The target is a CHAP domain-containing protein from an unclassified Nocardia, possibly a single domain of it.

Target sequence: MEKRPYNISDAWCASFASWLWEKAGYKVNWTNKNYVPSIWSDAKRMGLAANAANAQPGDMIIFDWQGDGNPDHVGIVESVNGNSITTIEGNSSDAIRRNNYRVGTSSLVGVVKPPPAGTQAQNVAV

Starting nanobody (VHH), numbered sequentially: QVQLVESGGGLVQAEGSLRLSCLVSGDYDDYLFMGWYRQAPGKQREFVARIFFDGSISYADSVRGRFTISKDNSKKTLYLQMGSLQPEDTAVYYCRLVSFSSYWGQGTQVTVSS

Backbone model:
Amino acid sequence: MEKRPYNISDAWCASFASWLWEKAGYKVNWTNKNYVPSIWSDAKRMGLAANAANAQPGDMIIFDWQGDGNPDHVGIVESVNGNSITTIEGNSSDAIRRNNYRVGTSSLVGVVKPPPAGTQAQNVAV
Amino acid sequence: QVQLVESGGGLVQAEGSLRLSCLVSGDYDDYLFMGWYRQAPGKQREFVARIFFDGSISYADSVRGRFTISKDNSKKTLYLQMGSLQPEDTAVYYCRLVSFSSYWGQGTQVTVSS
Repeated sequence: MEKRPYNISDAWCASFASWLWEKAGYKVNWTNKNYVPSIWSDAKRMGLAANAANAQPGDMIIFDWQGDGNPDHVGIVESVNGNSITTIEGNSSDAIRRNNYRVGTSSLVGVVKPPPAGTQAQNVAV
Repeated sequence: QVQLVESGGGLVQAEGSLRLSCLVSGDYDDYLFMGWYRQAPGKQREFVARIFFDGSISYADSVRGRFTISKDNSKKTLYLQMGSLQPEDTAVYYCRLVSFSSYWGQGTQVTVSS
């Protein structure tokens, strides 16, 4: 069942997700760690983007609730049980909340995989 | 564990200024942001301003240019400098700290008369 975050315009979900990754020791040279479209664009360029069917604990999970092709929400995968994904999300109704989604939900854009331990992810072209 | 105590509220004339303070105590060395929210009678609590651990700041559109959020780490105090106050700014103002949990103060009343 799809659920829309209440406070999309009060966008601290990206800040929460990137902060949790920093605390976990994942090193990524984000263009803008506080902006979901920038996180997703960087993830694709860095080779960290994957299909939501490949979700694993620790991944970022990316949503497009507005359906306009511009990702607008992000959480962290906490657990996966079959096709059921449990997340922890900042700014879910202006709160930190655990939510549940199924793989195949139309608003799921994909996941961002943490870089390998001991590395820093950045754009490769330069 | 973390306690937040607001002060500095009161009655002020339109176009006036107030500075709100939020004293933070307890073990909170590792936080995402601190911020101010407000709730007018009969309305939902709304975001006013926040300052992230890295110093970046965000304001609600309704207060941008009139309010300034800041913190003094040595005094463990978060501030909201409110200028050009209008009657629609009348509300209970709440301090918030977000880490793995969300902590709220009890609020301080700001009343702006015309």

All structures and binding outcomes described here are computed predictions, and none has been measured.

The D30→M mutant scores far below the starting design. In CDR1 of the binder, D30 rests against K23 on a target helix and forms a salt bridge with it. Methionine gives up the charge and puts a longer, nonpolar chain where a short, polar one sits, and that combination may fit poorly beside the lysine. The mutant cannot be placed reliably on the target, so its own contacts are unknown.

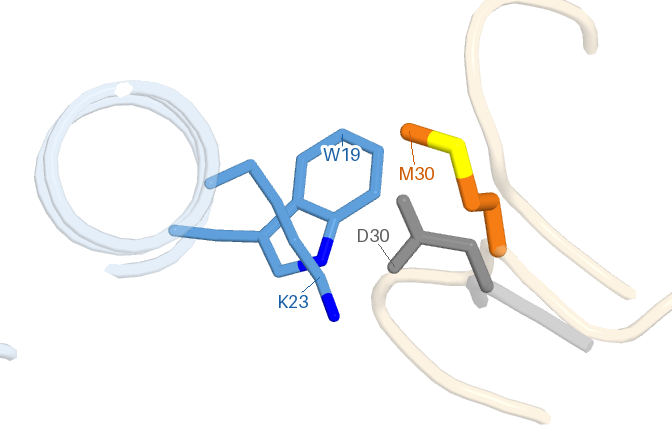
D30→M is shown near target W19 and K23, with the old side chain in gray, the new one in orange and the target's residues in blue. These views use one predicted model apiece and draw its polar contacts as dashes; some don't hold up in repeat predictions, and the text doesn't count them.

F33→G, also in CDR1, is predicted to be very harmful. The binder's phenylalanine lies against the indole ring of target W12, whereas glycine has no side chain to cover that surface and makes the backbone more flexible. No dependable binding mode emerges, which suggests that this aromatic contact helps seat the nanobody.

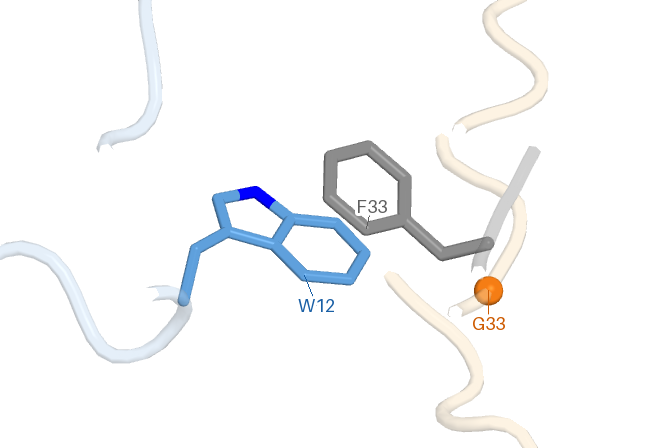
F33→G is shown with target W12.

With F33→Y, predicted binding is greatly reduced relative to the starting design. Tyrosine retains the ring that meets target W12 and adds only a hydroxyl, yet the model finds no convincing arrangement of the complex. An aromatic ring alone is apparently not enough. The site may lack room for the hydroxyl, or a partner to compensate for burying it.

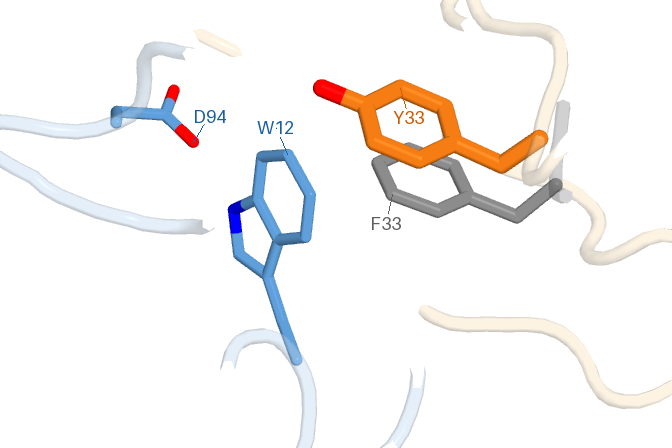
F33→Y is shown beside target W12 and D94.

The CDR2 mutant R50→K/F53→I scores about level with the starting design. The binder's R50 pairs with D10 in a target loop and also leans on target W12; lysine preserves the salt bridge but not the ring contact. Binder F53 touches target W19, while the smaller isoleucine makes no lasting contact. Elsewhere, binder D30 and L32 lose their packing against target K23 and W12, respectively, and framework Y37 loses its hydrogen bond to target D94. The interface tolerates these losses, perhaps because the charge pair with D10 survives, but the edits are not carried forward.

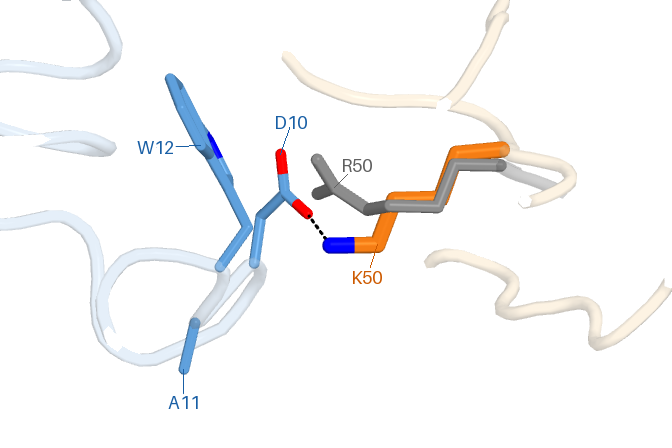
R50→K is shown with target D10, A11 and W12.

Predicted binding is essentially unchanged by Y31→S/D54→G. In CDR1, both tyrosine and serine at position 31 only graze target W19. In CDR2, glycine removes the salt bridge between binder D54 and K33 in a target loop, with no contact to replace it. Binder L32 also slips off target W12, and binder F53 off target W19. Neither the large ring at 31 nor this salt bridge seems essential, and the starting sequence remains the best design so far.

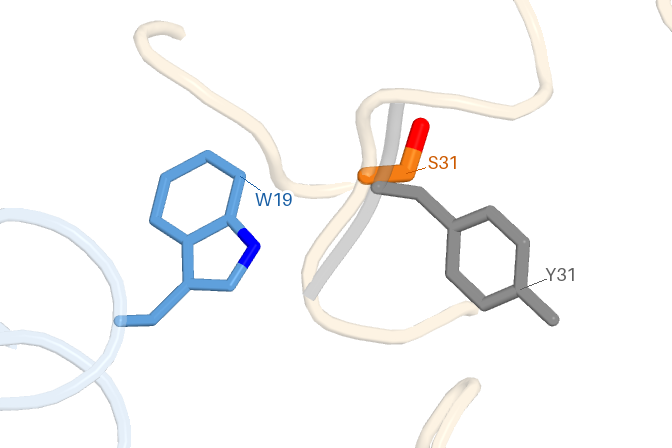
Y31→S is shown next to target W19.

Y31→I/R96→N is predicted to be harmful, and the mutant's position on the target is uncertain. In CDR3, binder R96 holds D94 of a target loop through both a salt bridge and a hydrogen bond to its backbone. Asparagine is neutral and probably too short to reproduce that arrangement. Because binder Y31 contributes so little contact, the missing arginine is the likelier cause, although the two edits are not separated.

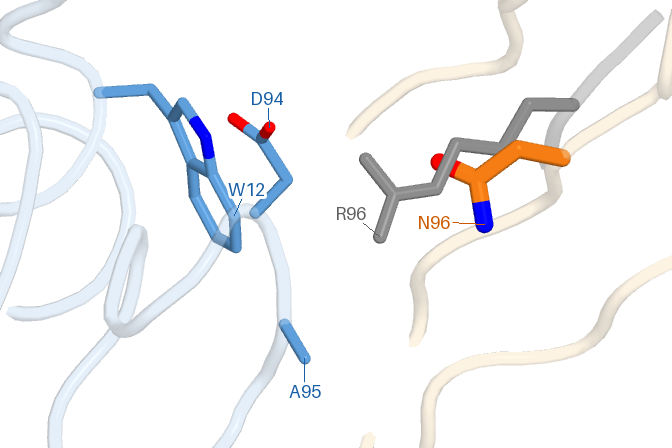
R96→N is shown with target W12, D94 and A95.

The Y31→D/R50→M mutant falls far below the starting design. Methionine can offer a nonpolar surface to target W12 but cannot form the salt bridge that binder R50 makes with target D10. Aspartate at 31 adds negative charge near target W19. With no trustworthy complex to inspect, the comparison with the tolerated lysine at 50 suggests, without proving, that positive charge matters there.

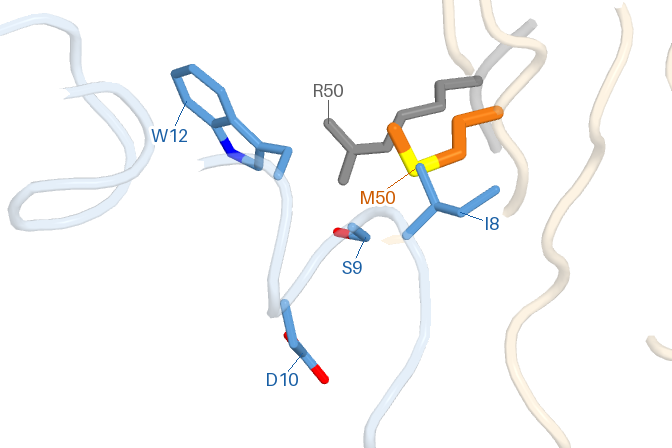
R50→M is shown among target I8, S9, D10 and W12.

For L32→S/R50→W, predicted binding is sharply reduced. In CDR1, binder L32 nestles among target W12, S15, F16 and W19, a helical and largely aromatic patch that a small, polar serine would cover poorly. Tryptophan at 50 removes the charge facing target D10 and adds a bulky, rigid ring. Either edit could explain why the mutant has no well-defined placement.

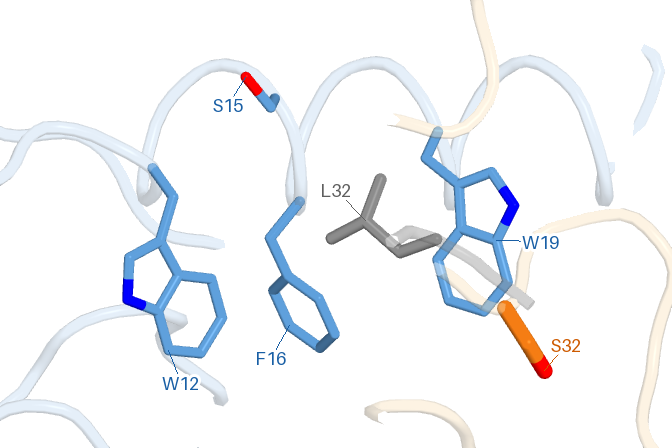
L32→S is shown with target W12, S15, F16 and W19, with the mutant superimposed on the earlier design's pose.

L32→K/F100→Y also scores far below the starting design. Lysine brings a charged group to the aromatic patch occupied by binder L32, where shedding its water would be costly. In CDR3, binder F100 lies against target W19, L20 and K23, and tyrosine adds a polar tip to that ring. The binding geometry is unresolved, so the loss cannot be divided between the edits.

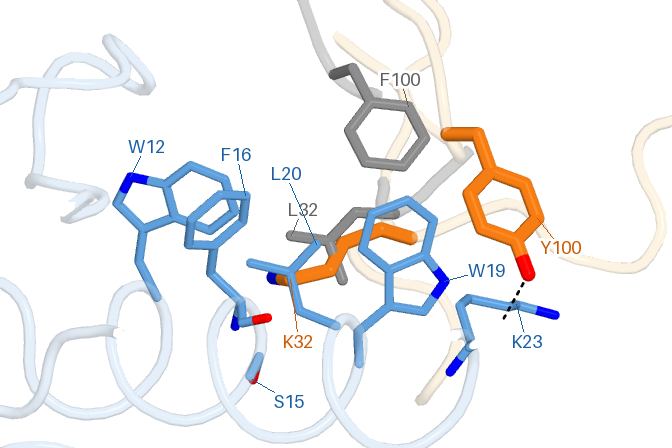
L32→K and F100→Y are shown with target W12, S15, F16, W19, L20 and K23.

The Y31→E/F100→I mutant scores below the starting design and yields no reliable complex. Isoleucine is hydrophobic, but its short, branched shape may not span target W19, L20 and K23 as the flat ring of binder F100 does. Glutamate replaces a marginal contact with target W19 by a charged side chain, and may share responsibility.

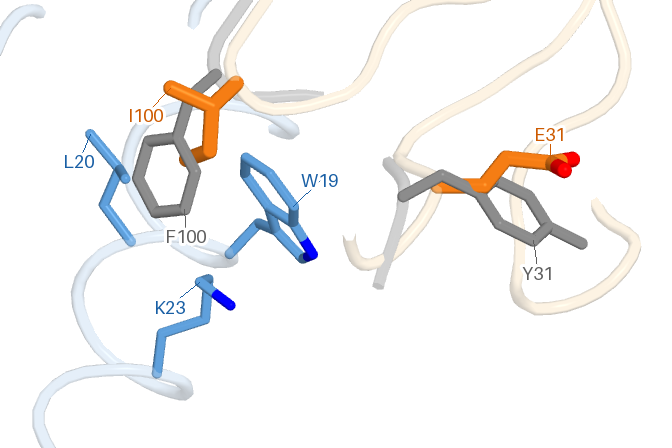
Y31→E and F100→I are shown near target W19, L20 and K23.

A large drop in predicted binding follows F33→L/R50→L. Both original binder residues touch target W12, and R50 also pairs with target D10. Two leucines keep the region nonpolar while supplying neither an aromatic face nor a positive charge. The model cannot settle on a binding mode, consistent with this region needing more than hydrophobicity.

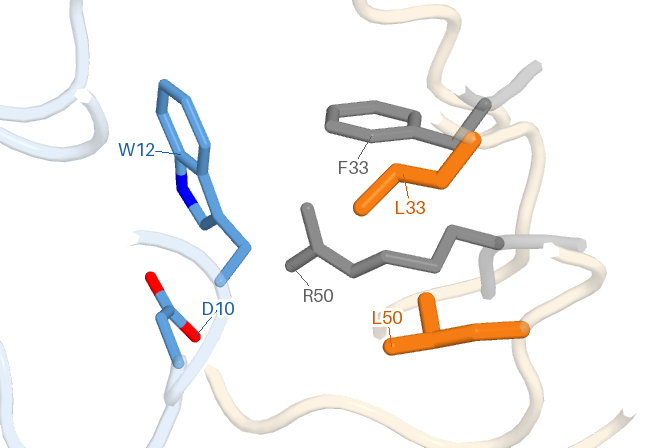
F33→L and R50→L are shown with target D10 and W12.

F33→I/R96→L is predicted to be strongly harmful. Isoleucine removes the binder ring facing target W12, and leucine can make neither of the polar interactions between binder R96 and target D94. Both losses plausibly contribute to the absence of a credible complex. The starting sequence is still the best design so far.

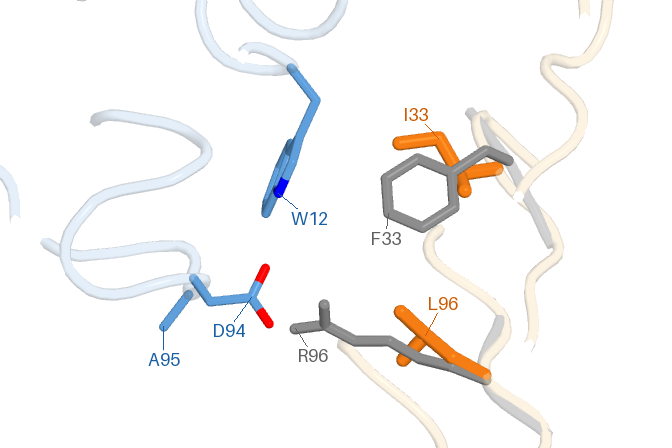
F33→I and R96→L are shown with target W12, D94 and A95, with the mutant overlaid on the earlier design's pose.

With D30→T/F53→Y, predicted binding is improved over the starting design. Threonine at 30 gives up the salt bridge to target K23 and settles against target W19 instead. Tyrosine at 53 keeps the ring contact with target W19 and adds a hydrogen bond to E22 on the target helix, so this hydroxyl has a polar partner. Binder R50 loses its packing against target W12. Neither edit can be credited alone, but the K23 salt bridge is evidently dispensable in this combination, and the earlier trouble with methionine may reflect its length or lack of polarity. Both edits are kept.

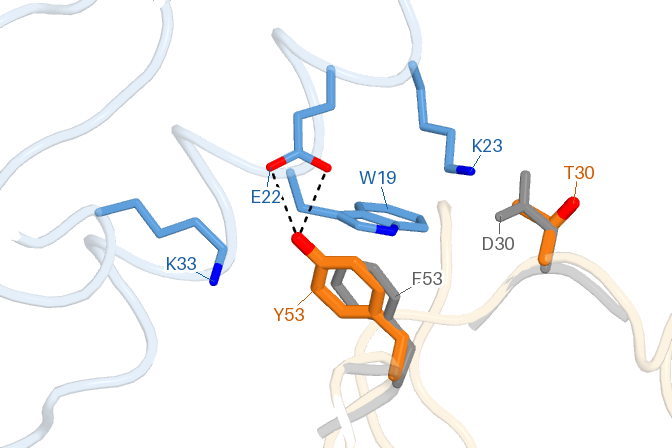
D30→T and F53→Y are shown with target W19, E22, K23 and K33.

Adding L32→V to the best design so far is predicted to be helpful. Valine retains leucine's contacts with target S15, F16 and W19 but no longer reaches target W12. Elsewhere, binder D54 gains a hydrogen bond to target N34, and binder S99 in CDR3 comes to rest against target W19. The shorter side chain may let the neighboring loops sit closer while keeping the patch nonpolar. This edit is carried forward.

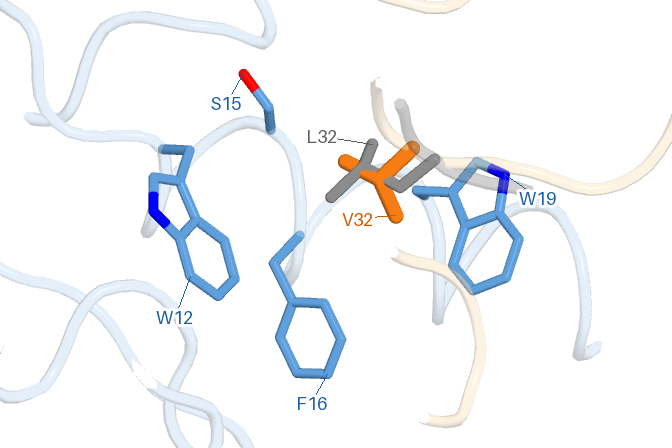
L32→V is shown against target W12, S15, F16 and W19.

The V32→P/S99→D mutant scores far below the best design so far. Proline constrains the CDR1 backbone just where binder V32 meets target S15, F16 and W19. Aspartate puts a negative charge where binder S99 touches the ring of target W19. Either could disturb the fit around this tryptophan, but no reliable placement is available to distinguish them, and neither edit is kept.

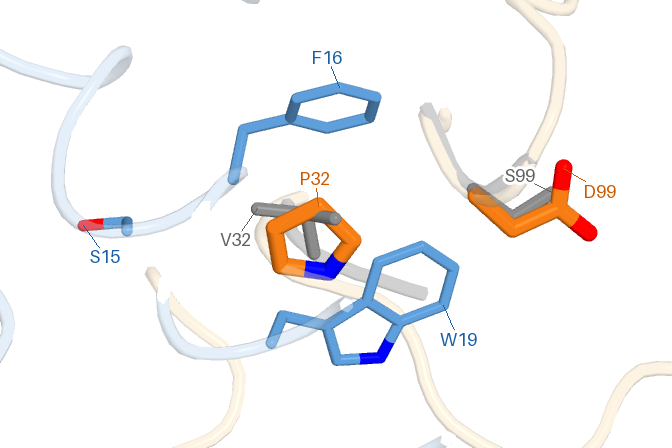
V32→P and S99→D are shown with target S15, F16 and W19.

M34→L/S56→F scores above the best design so far, and both edits are retained. Neither methionine nor leucine at 34, in CDR1, makes a persistent contact with the target. In CDR2, binder S56 only brushes target N34, and phenylalanine has no stable target contact. The contacts therefore do not explain the gain; an effect on the binder's own packing or loop shape is possible.

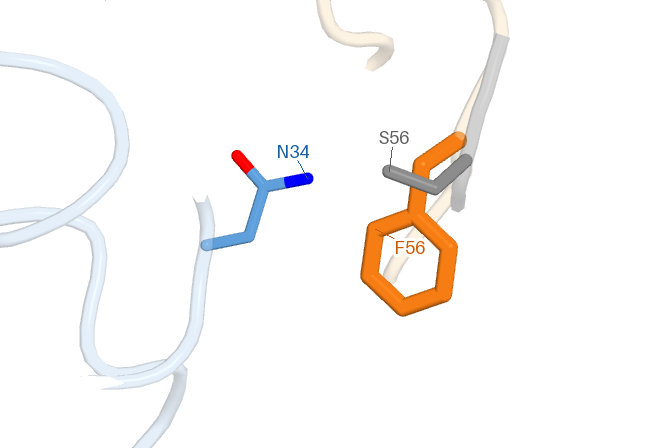
S56→F is shown near target N34.

The best design overall carries D30→T/L32→V/M34→L/F53→Y/S56→F. It scores far above the starting design, although its predicted interface is only moderately confident.

Final sequence: QVQLVESGGGLVQAEGSLRLSCLVSGDYDTYVFLGWYRQAPGKQREFVARIFYDGFISYADSVRGRFTISKDNSKKTLYLQMGSLQPEDTAVYYCRLVSFSSYWGQGTQVTVSS

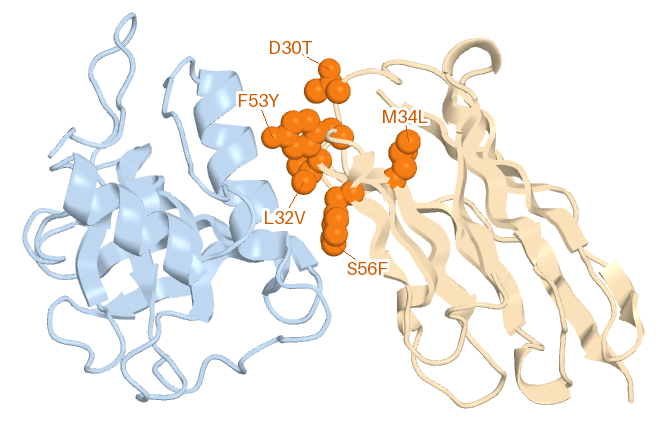
The final complex is shown with the target in pale blue, the binder in pale orange and the side chains that differ from the start as orange spheres.

The predictions favor a binder that covers the target's two helical tryptophans with closely fitting side chains. Target W12 is met by binder F33, F52 and V98, and phenylalanine at 33 is preferred to both glycine and tyrosine. The patch of target S15, F16 and W19 favors a compact hydrophobic residue at binder position 32, with valine ahead of leucine. Binder F100 covers target W19, L20 and K23, while T30, the backbone of Y31, Y53 and S99 complete the contacts around W19. Tyrosine suits position 53, where it also hydrogen bonds to target E22 and K33 in the final model.

The acidic target loops favor positive charge at binder positions 50 and 96. In the final design, R50 pairs with target D10 and D94, while R96 and framework Y37 also engage D94. By comparison, the starting salt bridges to target K23 and K33 appear expendable. The predictions argue against methionine at 30 and against replacing F33. Less firmly, because these edits come only in pairs, they also disfavor neutral residues at 50 or 96, polar, charged or proline residues at 32, aspartate at 99, and replacement of F100.